# Substitutions in a minibinder against pyrethroid hydrolase

The target is pyrethroid hydrolase from Rhodobacterales.

Target sequence: MARFVLIHGACHTGWCWHQVVPELLARGHHVTAPDLPGRGGDPRPHDSLTLDDYARCVLDHAEQPSVLVGHSAGGFPISRAAELDPRRVTRLIYLCAFLPRDDASLLEMANAMPEPPLKGLARRQGEDYAMDDGADDTRFYHGLPEALRAEARSRLCPEPMAPHSEKIRLGPNWQSRPRSYIRCTEDLTISPDAQAEMARSCDPKDRYDMPTGHSPFLSDPEGLAALLSRIAEDL

Starting minibinder: MEVEILRDEGNGIVIVRADDYYLPVARKDGELLINGNSAVKAKSSDENLDPDYLAMLVKIYGAEYYKRLYERLAEQGNVDVVKV

Co-folded model of the target and the binder:
């Protein structure tokens, strides 16, 4: 039995995990999938929210030591959480995610990739980071049935800008935590080659492939939960 | 736990309201297999409380998939059995 905290990516909410949660419960785990600050009924202004606010939200759901799973942009808050309090983190799992470099921002890393993950999808809009009007969500949701893709698109929302533009500080606390990388081999958002490059900092035995696009939590929730459960049980 | 049947899919899956959550649950021998585990509540209930959306999920993932899922939840002792 493990404890999972599932952290969504850019412009998403914890809703994206809704089919993974029962799958992990069915395998005897404890699971939470919070919304990061700035979503739903959070009254705080977006210009007041930082990457550390994201990381503290993650830590609040890991009061007992937990496996932290970050999807896509979620790699930053889970990494910062591990630096702030490594005792609450048993393992970091990067699910087709940014694996941050110290002193880099998410936007810096994204823009340095040969095909920038968010170009043409989302951008800064005042104090928000948000989807462009009419953006083609194929890069997020290719391979999903149209009805499920349409529902997922309808749940995308504006989010605070600073967590994307701040340079992350990582040090010995984050470095001390075991980490795994799950590469999505059909990913059109973060290329599989970019994922493989980031995963080189993980031990080879902690690298995994899934034959999915960018959203395995919707396209193959059972397969994802089985893999997460296997990784956690090998601790 | 308060349970209300909202929609019967006719394929062994029933859409219910359980406290603050809407769930597609398996029916077996006149009983409902409902997950009462509090960790399911970590997700915003309003975003998952549309019975039409849940019926669509049953069509996408399949009724047999949900039956097997809820049977596994029951084996973990993570469900309540509710007679209908």
């Amino acid at each position: 039995m493990a404890r999972f905290v599932l952290i969504h990516g850019a412009c998403h909410t914890g809703w994206c995990w809704h089919q993974v949660v029962p799958e992990l419960l069915a395998r005897g785990h404890h699971v939470t999938a919070p919304d990061l600050p700035g979503r739903g009924g959070d009254p705080r202004p977006h210009d007041s929210l930082t990457l550390d606010d994201y990381a503290r939200c993650v830590l609040d759901h890991a009061e007992q030591p937990s496996v932290l799973v970050g999807h896509s942009a979620g790699g930053f808050p889970i990494s910062r959480a591990a630096e702030l309090d490594p005792r609450r983190v048993t393992r970091l799992i990067y699910l087709c995610a940014f694996l941050p470099r110290d002193d880099a921002s998410l936007l810096e890393m994204a823009n340095a990739m040969p095909e920038p993950p968010l170009k043409g999808l989302a951008r800064r809009q005042g104090e928000d980071y948000a989807m462009d009007d009419g953006a083609d969500d194929t890069r997020f949701y290719h391979g999903l049935p149209e009805a499920l893709r349409a529902e997922a698109r309808s749940r995308l929302c504006p989010e605070p800008m600073a967590p994307h533009s701040e340079k992350i500080r990582l040090g010995p606390n984050w470095q001390s935590r075991p980490r795994s990388y799950i590469r999505c081999t059909e990913d059109l958002t973060i290329s599989p080659d970019a994922q493989a490059e980031m995963a080189r900092s993980c031990d080879p035995k902690d690298r995994y492939d899934m034959p999915t696009g960018h959203s395995p939590f919707l396209s193959d929730p059972e397969g994802l939960a089985a893999l997460l459960s296997r990784i956690a049980e090998d601790l | 736990m308060e349970v209300e049947i909202l929609r019967d899919e006719g394929n062994g899956i029933v859409i219910v309201r359980a406290d603050d959550y809407y769930l597609p649950v398996a029916r077996k021998d006149g009983e409902l297999l409902i997950n009462g585990n509090s960790a399911v509540k970590a997700k915003s209930s309003d975003e998952n409380l549309d019975p039409d959306y849940l019926a669509m999920l049953v069509k996408i993932y399949g009724a047999e998939y949900y039956k097997r899922l809820y049977e596994r939840l029951a084996e973990q002792g993570n469900v309540d059995v509710v007679k209908v």

All structures and binding outcomes here are computational predictions, and none has been measured.

## 1. L57F/L73W

Predicted binding for L57F/L73W is far weaker than for the parent, the best design so far, which here is the starting sequence. In the binder's first helix, Leu57 only grazes the target, whereas phenylalanine presses against target Trp15, His18 and Leu148. Binder Tyr53 loses its hold on Trp15 and His18, so the two rings may compete for space. In the second helix, Trp73 gives up target Leu25 but hydrogen-bonds to the backbone of Pro22. The new contacts apparently do not repay the losses, and neither substitution is kept.

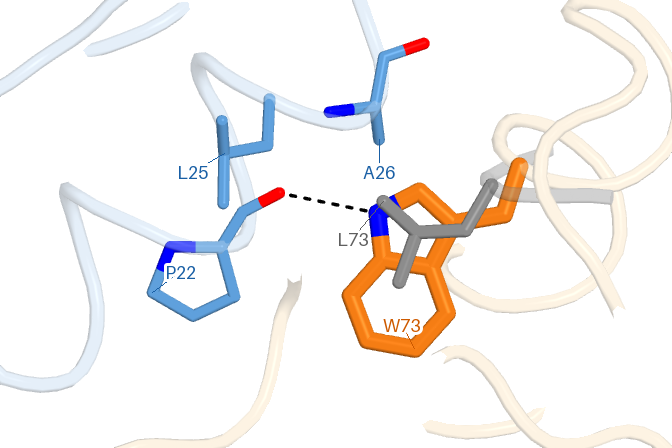
L73W is shown beside target Pro22, Leu25 and Ala26, with the old side chain gray, the new one orange and target residues blue. These views use one predicted model apiece and draw its polar contacts as dashes; the discussion ignores those that don't recur across predictions.

## 2. N37L/E47K

N37L/E47K leaves predicted affinity about the same. Neither binder loop position has a steady target contact in the parent. Leu37 merely brushes target Val21 and Pro22, and the charge reversal at 47 finds no partner, which may explain why so little changes. The parent stands.

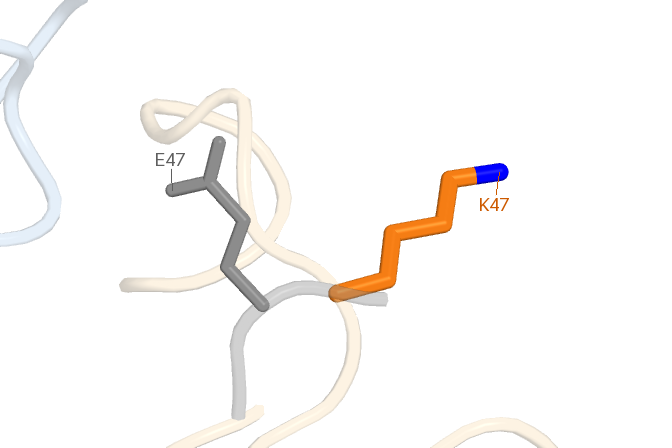
E47K is shown with the old binder laid onto the new pose and no target residue near enough to draw.

## 3. L57H/N78E

The modelled interface deteriorates sharply with L57H/N78E, and the variant cannot be placed reliably on the target. Binder Leu57 lies near target His18, Gln19 and Leu148, where a polar ring may fit poorly. Loop residue Asn78 only skims target Leu25, which offers a carboxylate no partner. Either substitution could be responsible, and both are dropped.

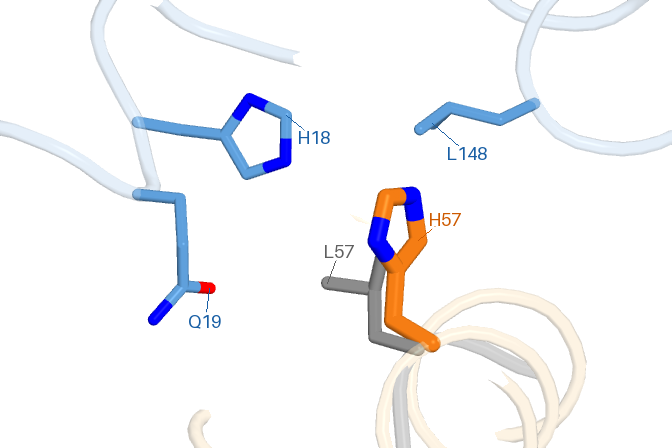
L57H is shown near target His18, Gln19 and Leu148, with the variant laid onto the parent's pose.

## 4. G36M/N48D

For G36M/N48D the predicted effect is neutral. Binder loop position 36 makes no steady target contact with either residue, and Asp48, like the asparagine, only grazes target Arg155 despite its complementary charge. Elsewhere, binder Lys41 gains contact with target Val21, while binder Arg72 loses its salt bridge to target Glu222. The parent is retained.

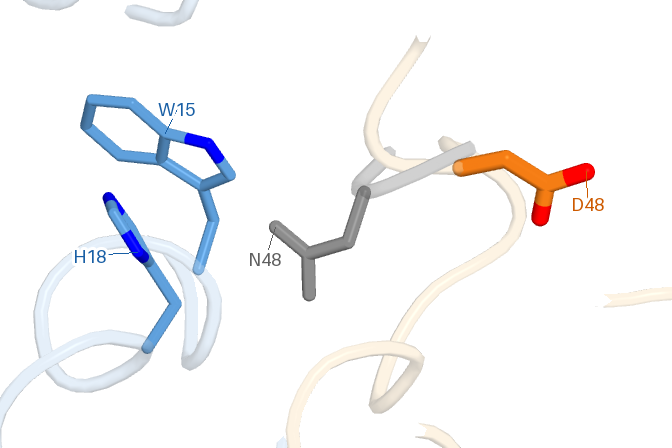
N48D is shown with target Trp15 and His18.

## 5. Y61D/N78F

Y61D/N78F is predicted to impair binding severely, leaving no dependable model of the complex. Tyr61, in the binder's first helix, rests against target Gln19 and Pro221 and hydrogen-bonds to the backbone of Leu218. Aspartate lacks the ring and the reach for this, and would bring negative charge near target Asp220 and Glu222. That seems a likelier cause than the change at peripheral binder Asn78, though the two are not separated. Both are discarded.

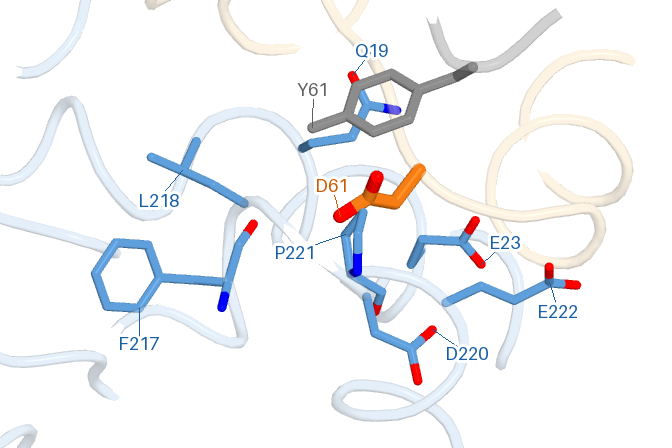
Y61D is shown near target Gln19, Leu218, Asp220, Pro221 and Glu222, with the variant laid onto the parent's pose.

## 6. L57F/L69F

Predicted affinity is much lower for L57F/L69F, whose position on the target is uncertain. In the parent, Leu69 of the binder's second helix lies against target Pro22 and Glu23. Phe57 also appears in variant 1, so crowding in the first helix is a plausible shared cause, and little can be concluded about a ring at 69. The parent stays.

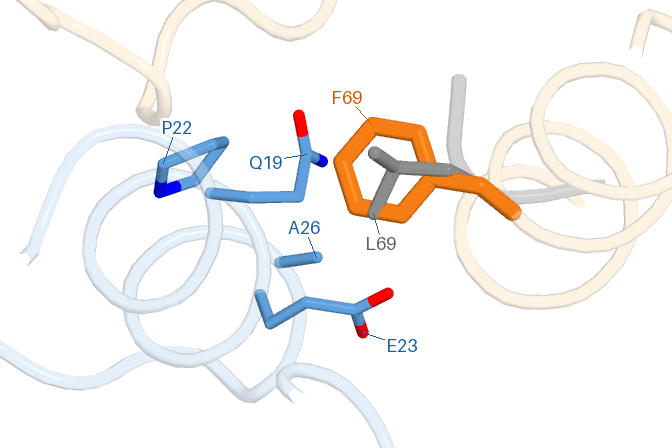
L69F is shown beside target Gln19, Pro22, Glu23 and Ala26.

## 7. Y53K/Q76E

With Y53K/Q76E, predicted binding is far weaker and no reliable arrangement emerges. Binder Tyr53 sits among target Trp15, His18, Leu148 and Glu151 and hydrogen-bonds to His18. Lysine might pair with Glu151 but cannot supply the flat aromatic surface. Q76E simultaneously charges a second-helix residue that touches target Ala26 and Gly28, so the blame cannot be assigned. Neither is carried forward.

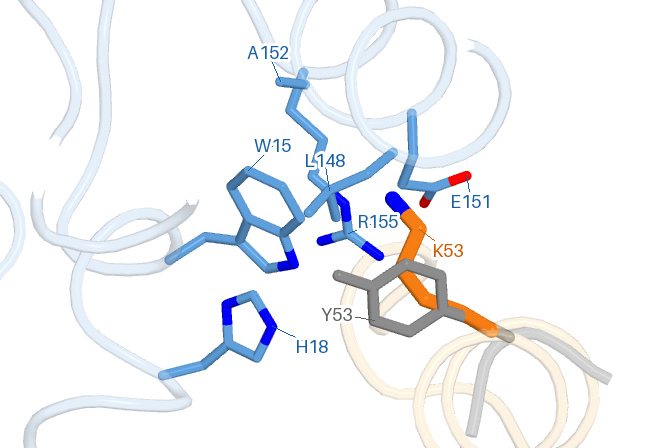
Y53K is shown among target Trp15, His18, Leu148 and Glu151, with the variant laid onto the parent's pose.

## 8. S38F/K43Q

S38F/K43Q is predicted to improve binding. Binder loop residue Ser38 has no steady contact, but phenylalanine reaches target Pro22, whose nonpolar ring suits an aromatic partner. Gln43 gives up the lysine's faint contacts with target Gly14, Ala33 and Asp35, and binder Gln76 gains a hydrogen bond to the backbone of target Ala26. Covering Pro22 is a plausible source of the gain, although the substitutions are not tested singly. This variant becomes the parent.

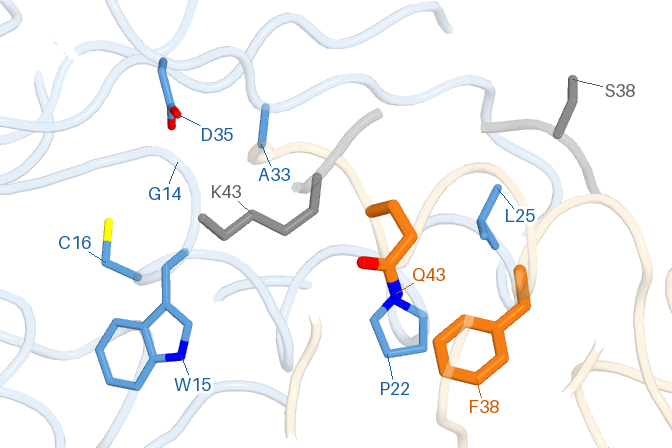
S38F and K43Q are shown with target residues including Gly14, Pro22, Ala33 and Asp35.

## 9. K41P/Q76E

The predicted effect of K41P/Q76E is strongly negative. Binder loop residue Lys41 leans on target Leu25 and hydrogen-bonds to the backbone of Val31, and proline does neither. Glu76 still touches target Ala26 but loses Gly28 and the hydrogen bond to Ala26, perhaps because a carboxylate cannot donate to a backbone carbonyl as an amide can. Both losses may contribute, and the parent is kept.

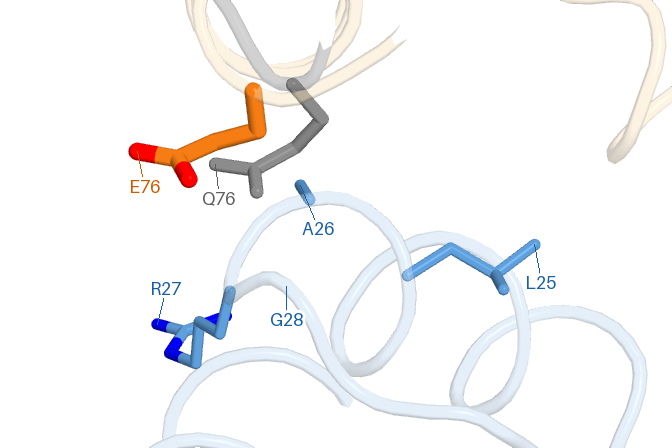
Q76E is shown beside target Leu25, Ala26, Arg27 and Gly28.

## 10. K41A/L69K

K41A/L69K has far lower predicted affinity and no trustworthy placement on the target. Alanine is probably too short to reproduce binder Lys41's contacts with target Leu25 and Val31. Lysine at binder position 69 could complement target Glu23, but may cover Pro22 less well than leucine does. The pair is rejected without either effect being isolated.

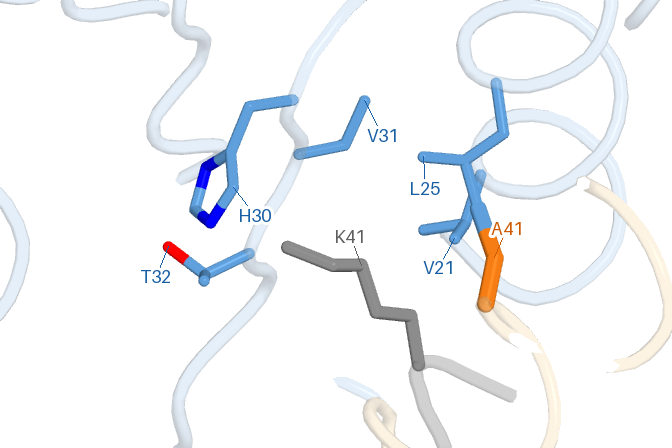
K41A is shown near target Val21, Leu25 and Val31.

## 11. Y53L/R72F

Y53L/R72F is predicted to impair binding greatly, and the complex cannot be modelled with confidence. Leucine keeps binder position 53 hydrophobic but removes the ring and hydroxyl that face target Trp15 and His18. In the second helix, phenylalanine cannot replace Arg72's salt bridge to target Glu23, although it removes a positive charge near target Arg27. Either loss could matter, and the parent remains.

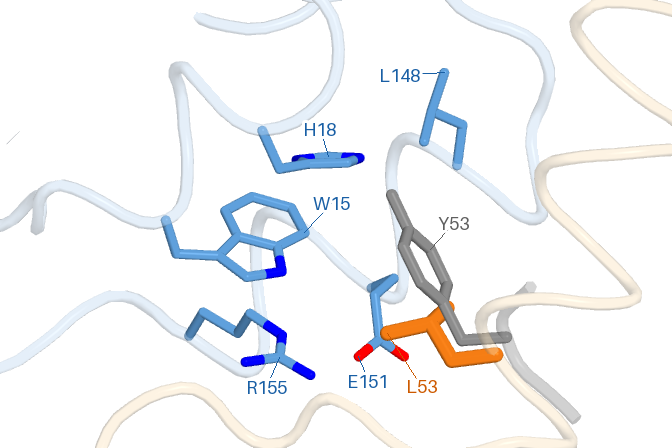
Y53L is shown among target Trp15, His18, Leu148 and Glu151, with the variant laid onto the parent's pose.

## 12. F38L/L73F

Predicted binding is essentially unchanged by F38L/L73F. Binder Leu38 still covers target Pro22, suggesting that a nonpolar side chain is enough there. Binder Phe73 adds Pro22 to the leucine's contacts with target Leu25 and Ala26. Against this, binder Tyr66 loses its close fit to target Gln19, and binder Gln76 its hydrogen bond to target Ala26. Gains and losses may cancel, and the parent is retained.

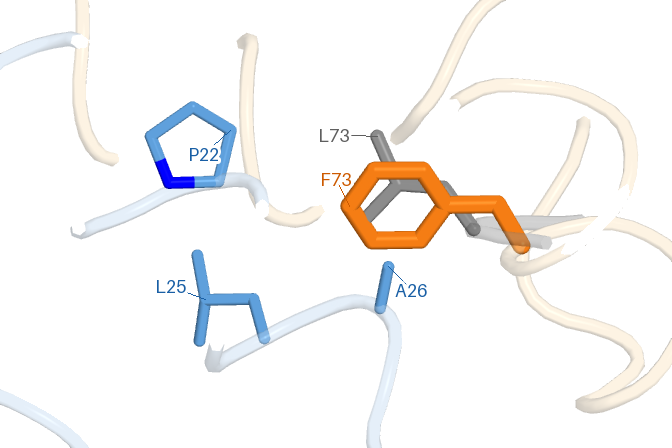
L73F is shown against target Pro22, Leu25 and Ala26.

## 13. R72L/L73F

For R72L/L73F, predicted affinity is lower. Binder Phe73 makes the same contacts as in variant 12, which casts suspicion on R72L. Leucine touches target Ala26 and avoids the like charge of target Arg27, but forfeits the salt bridge to Glu23. The ion pair appears to be worth more than those benefits, and the variant is set aside.

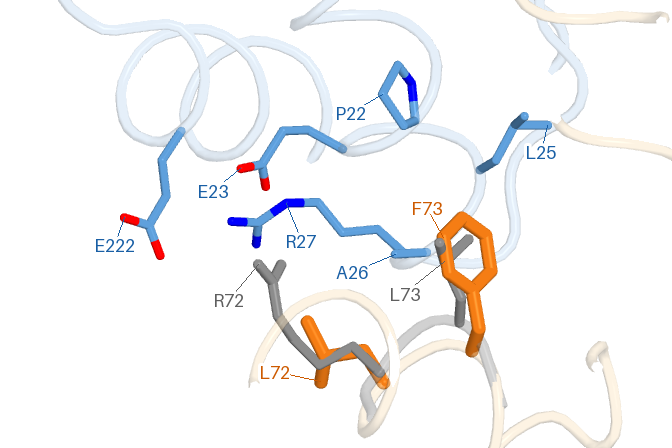
R72L and L73F are shown with target residues including Pro22, Glu23, Ala26 and Arg27.

## 14. G36M/L69Y

The modelled interface improves with G36M/L69Y. Binder Tyr69 keeps the leucine's contacts with target Pro22 and Glu23, extends to Ala26 and hydrogen-bonds to the backbone of Pro22. Binder Asn37 also settles against Pro22, although binder Tyr65 and Tyr66 loosen their hold on target Gln19 and binder Leu73 leaves target Leu25. Met36 has no steady contact and belongs to the neutral variant 4, so the tyrosine is the likelier contributor. Both substitutions pass into the new parent.

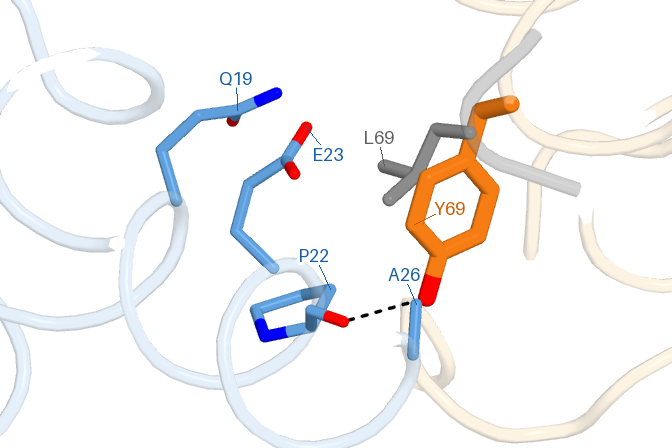
L69Y is shown beside target Gln19, Pro22, Glu23 and Ala26.

## 15. Y53Q/R72E

Y53Q/R72E makes predicted binding much weaker, with no well-defined complex. In this parent, binder Tyr53 lies against target Trp15 and Glu151, and glutamine offers them less surface. Glutamate at binder position 72 could attract target Arg27, but would turn the salt bridge with Glu23 into a meeting of like charges. Both are plausible causes, and neither is kept.

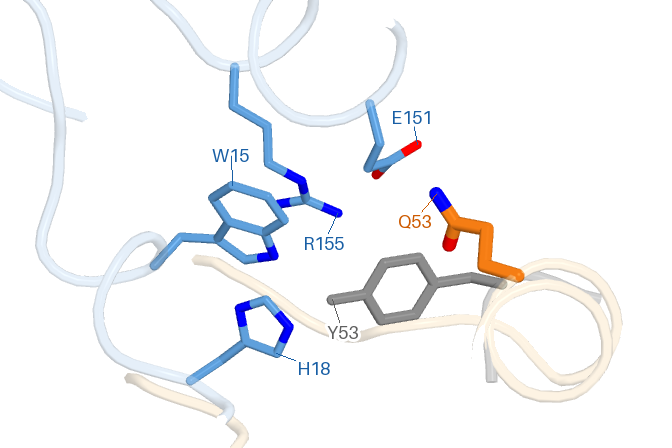
Y53Q is shown near target Trp15, His18, Glu151 and Arg155, with the variant laid onto the parent's pose.

## 16. N37K/Q76A

Predicted affinity is far lower with N37K/Q76A. Binder Asn37 rests on target Pro22 and Leu25, a nonpolar patch that lysine does not engage. Ala76 loses the glutamine's hydrogen bond to the backbone of target Ala26, and binder Tyr69 loses its bond to Pro22. Binder Tyr65 and Arg72 regain polar links to target Gln19 and Glu222, respectively, apparently without making up the difference. The parent stands.

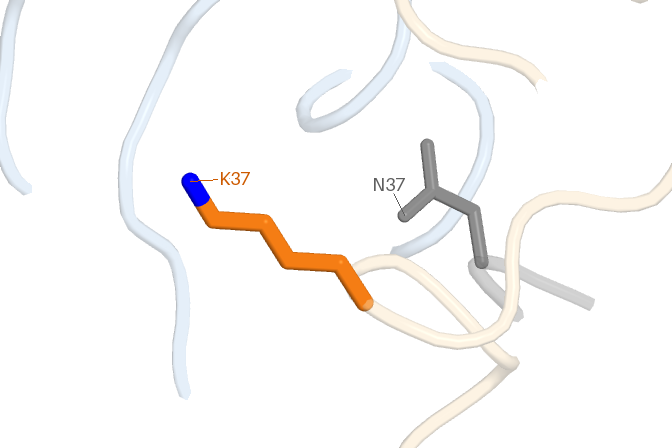
N37K is shown with the old binder laid onto the new pose and no target residue near enough to draw.

## 17. Y69L/Y70F

The predicted effect of Y69L/Y70F is negative. Restoring leucine at binder position 69 removes the hydrogen bond to target Pro22 and the contact with Ala26, and binder Asn37 slips off Pro22. The contacts with target Gln19 and Leu25 lost in variant 14 return, but seem not to compensate. Since binder position 70 has no steady contact with either residue, the result supports Tyr69 as the source of the earlier gain. The parent is kept.

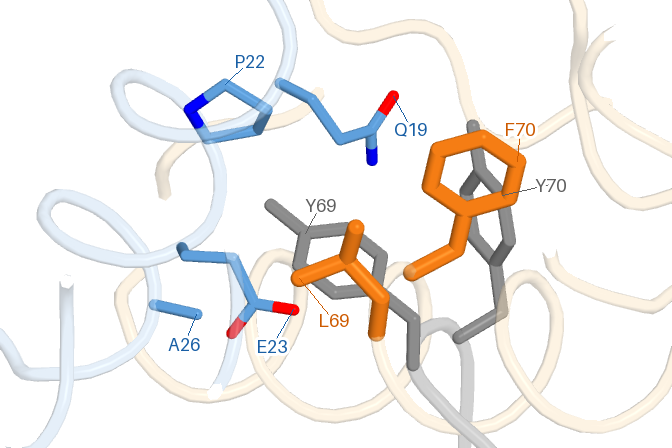
Y69L and Y70F are shown with target Gln19, Pro22, Glu23 and Ala26.

## 18. L49Y/Y53R

With L49Y/Y53R the modelled interface deteriorates badly, and the binder has no reliable placement. Binder loop residue Leu49 only brushes target Arg155, so the effect of a ring there is unclear. Arginine at binder position 53 could pair with target Glu151, but it removes the aromatic partner of Trp15 and brings positive charge near Arg155. Both substitutions are dropped.

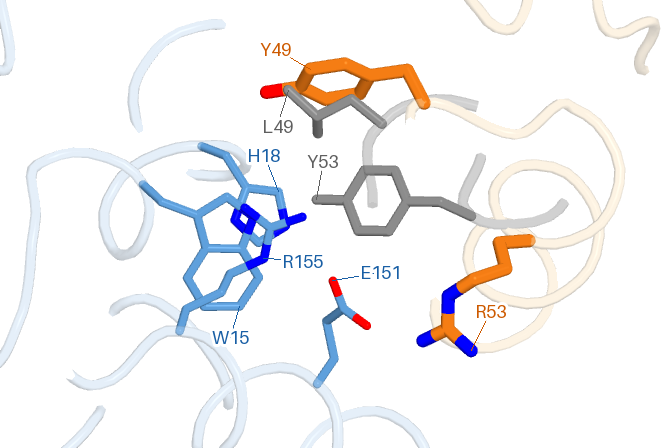
L49Y and Y53R are shown near target Trp15, His18, Glu151 and Arg155, with the variant laid onto the parent's pose.

## What the predictions favor

The best design is variant 14, which carries G36M/S38F/K43Q/L69Y. Its interface is modelled with confidence, and its predicted binding is far stronger than that of the starting design.

Final sequence: MEVEILRDEGNGIVIVRADDYYLPVARKDGELLINMNFAVKAQSSDENLDPDYLAMLVKIYGAEYYKRYYERLAEQGNVDVVKV

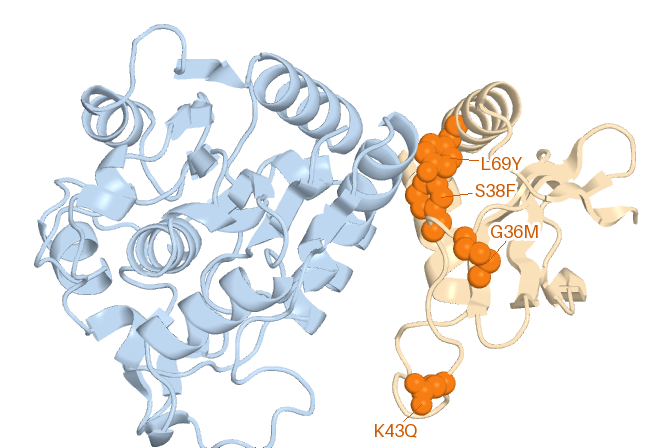
The final complex is shown with the target pale blue, the binder pale orange and the side chains that differ from the start as orange spheres.

The predictions favor covering the target's helical surface from Pro22 to Ala26 while hydrogen-bonding to its backbone. On the binder, that means tyrosine at 69, glutamine at 76 and a nonpolar residue, phenylalanine or leucine, at 38, with Asn37 and Leu73 alongside. Arginine is favored at 72, opposite target Glu23, despite the nearby Arg27. Binder Tyr65 and Tyr66 add hydrogen bonds to target Glu23 and Gln19, though neither is varied here.

In the binder's first helix, the predictions favor keeping Tyr53 against target Trp15 and Glu151, and Tyr61 against Gln19, Leu218 and Pro221. Binder Met56 and Ile60, also unvaried, supply nonpolar contacts to target Pro145, Ala147 and Leu148.

The changes to avoid are replacing Tyr53 or Tyr61, placing a ring at 57, removing Lys41, Arg72 or Gln76, and putting lysine at 37 or 69. Each occurs only in variants with weaker predicted binding, though always with a second substitution, so individual costs remain inferences. Binder positions 36, 47 and 48 have little or no target contact and appear to tolerate the substitutions tried.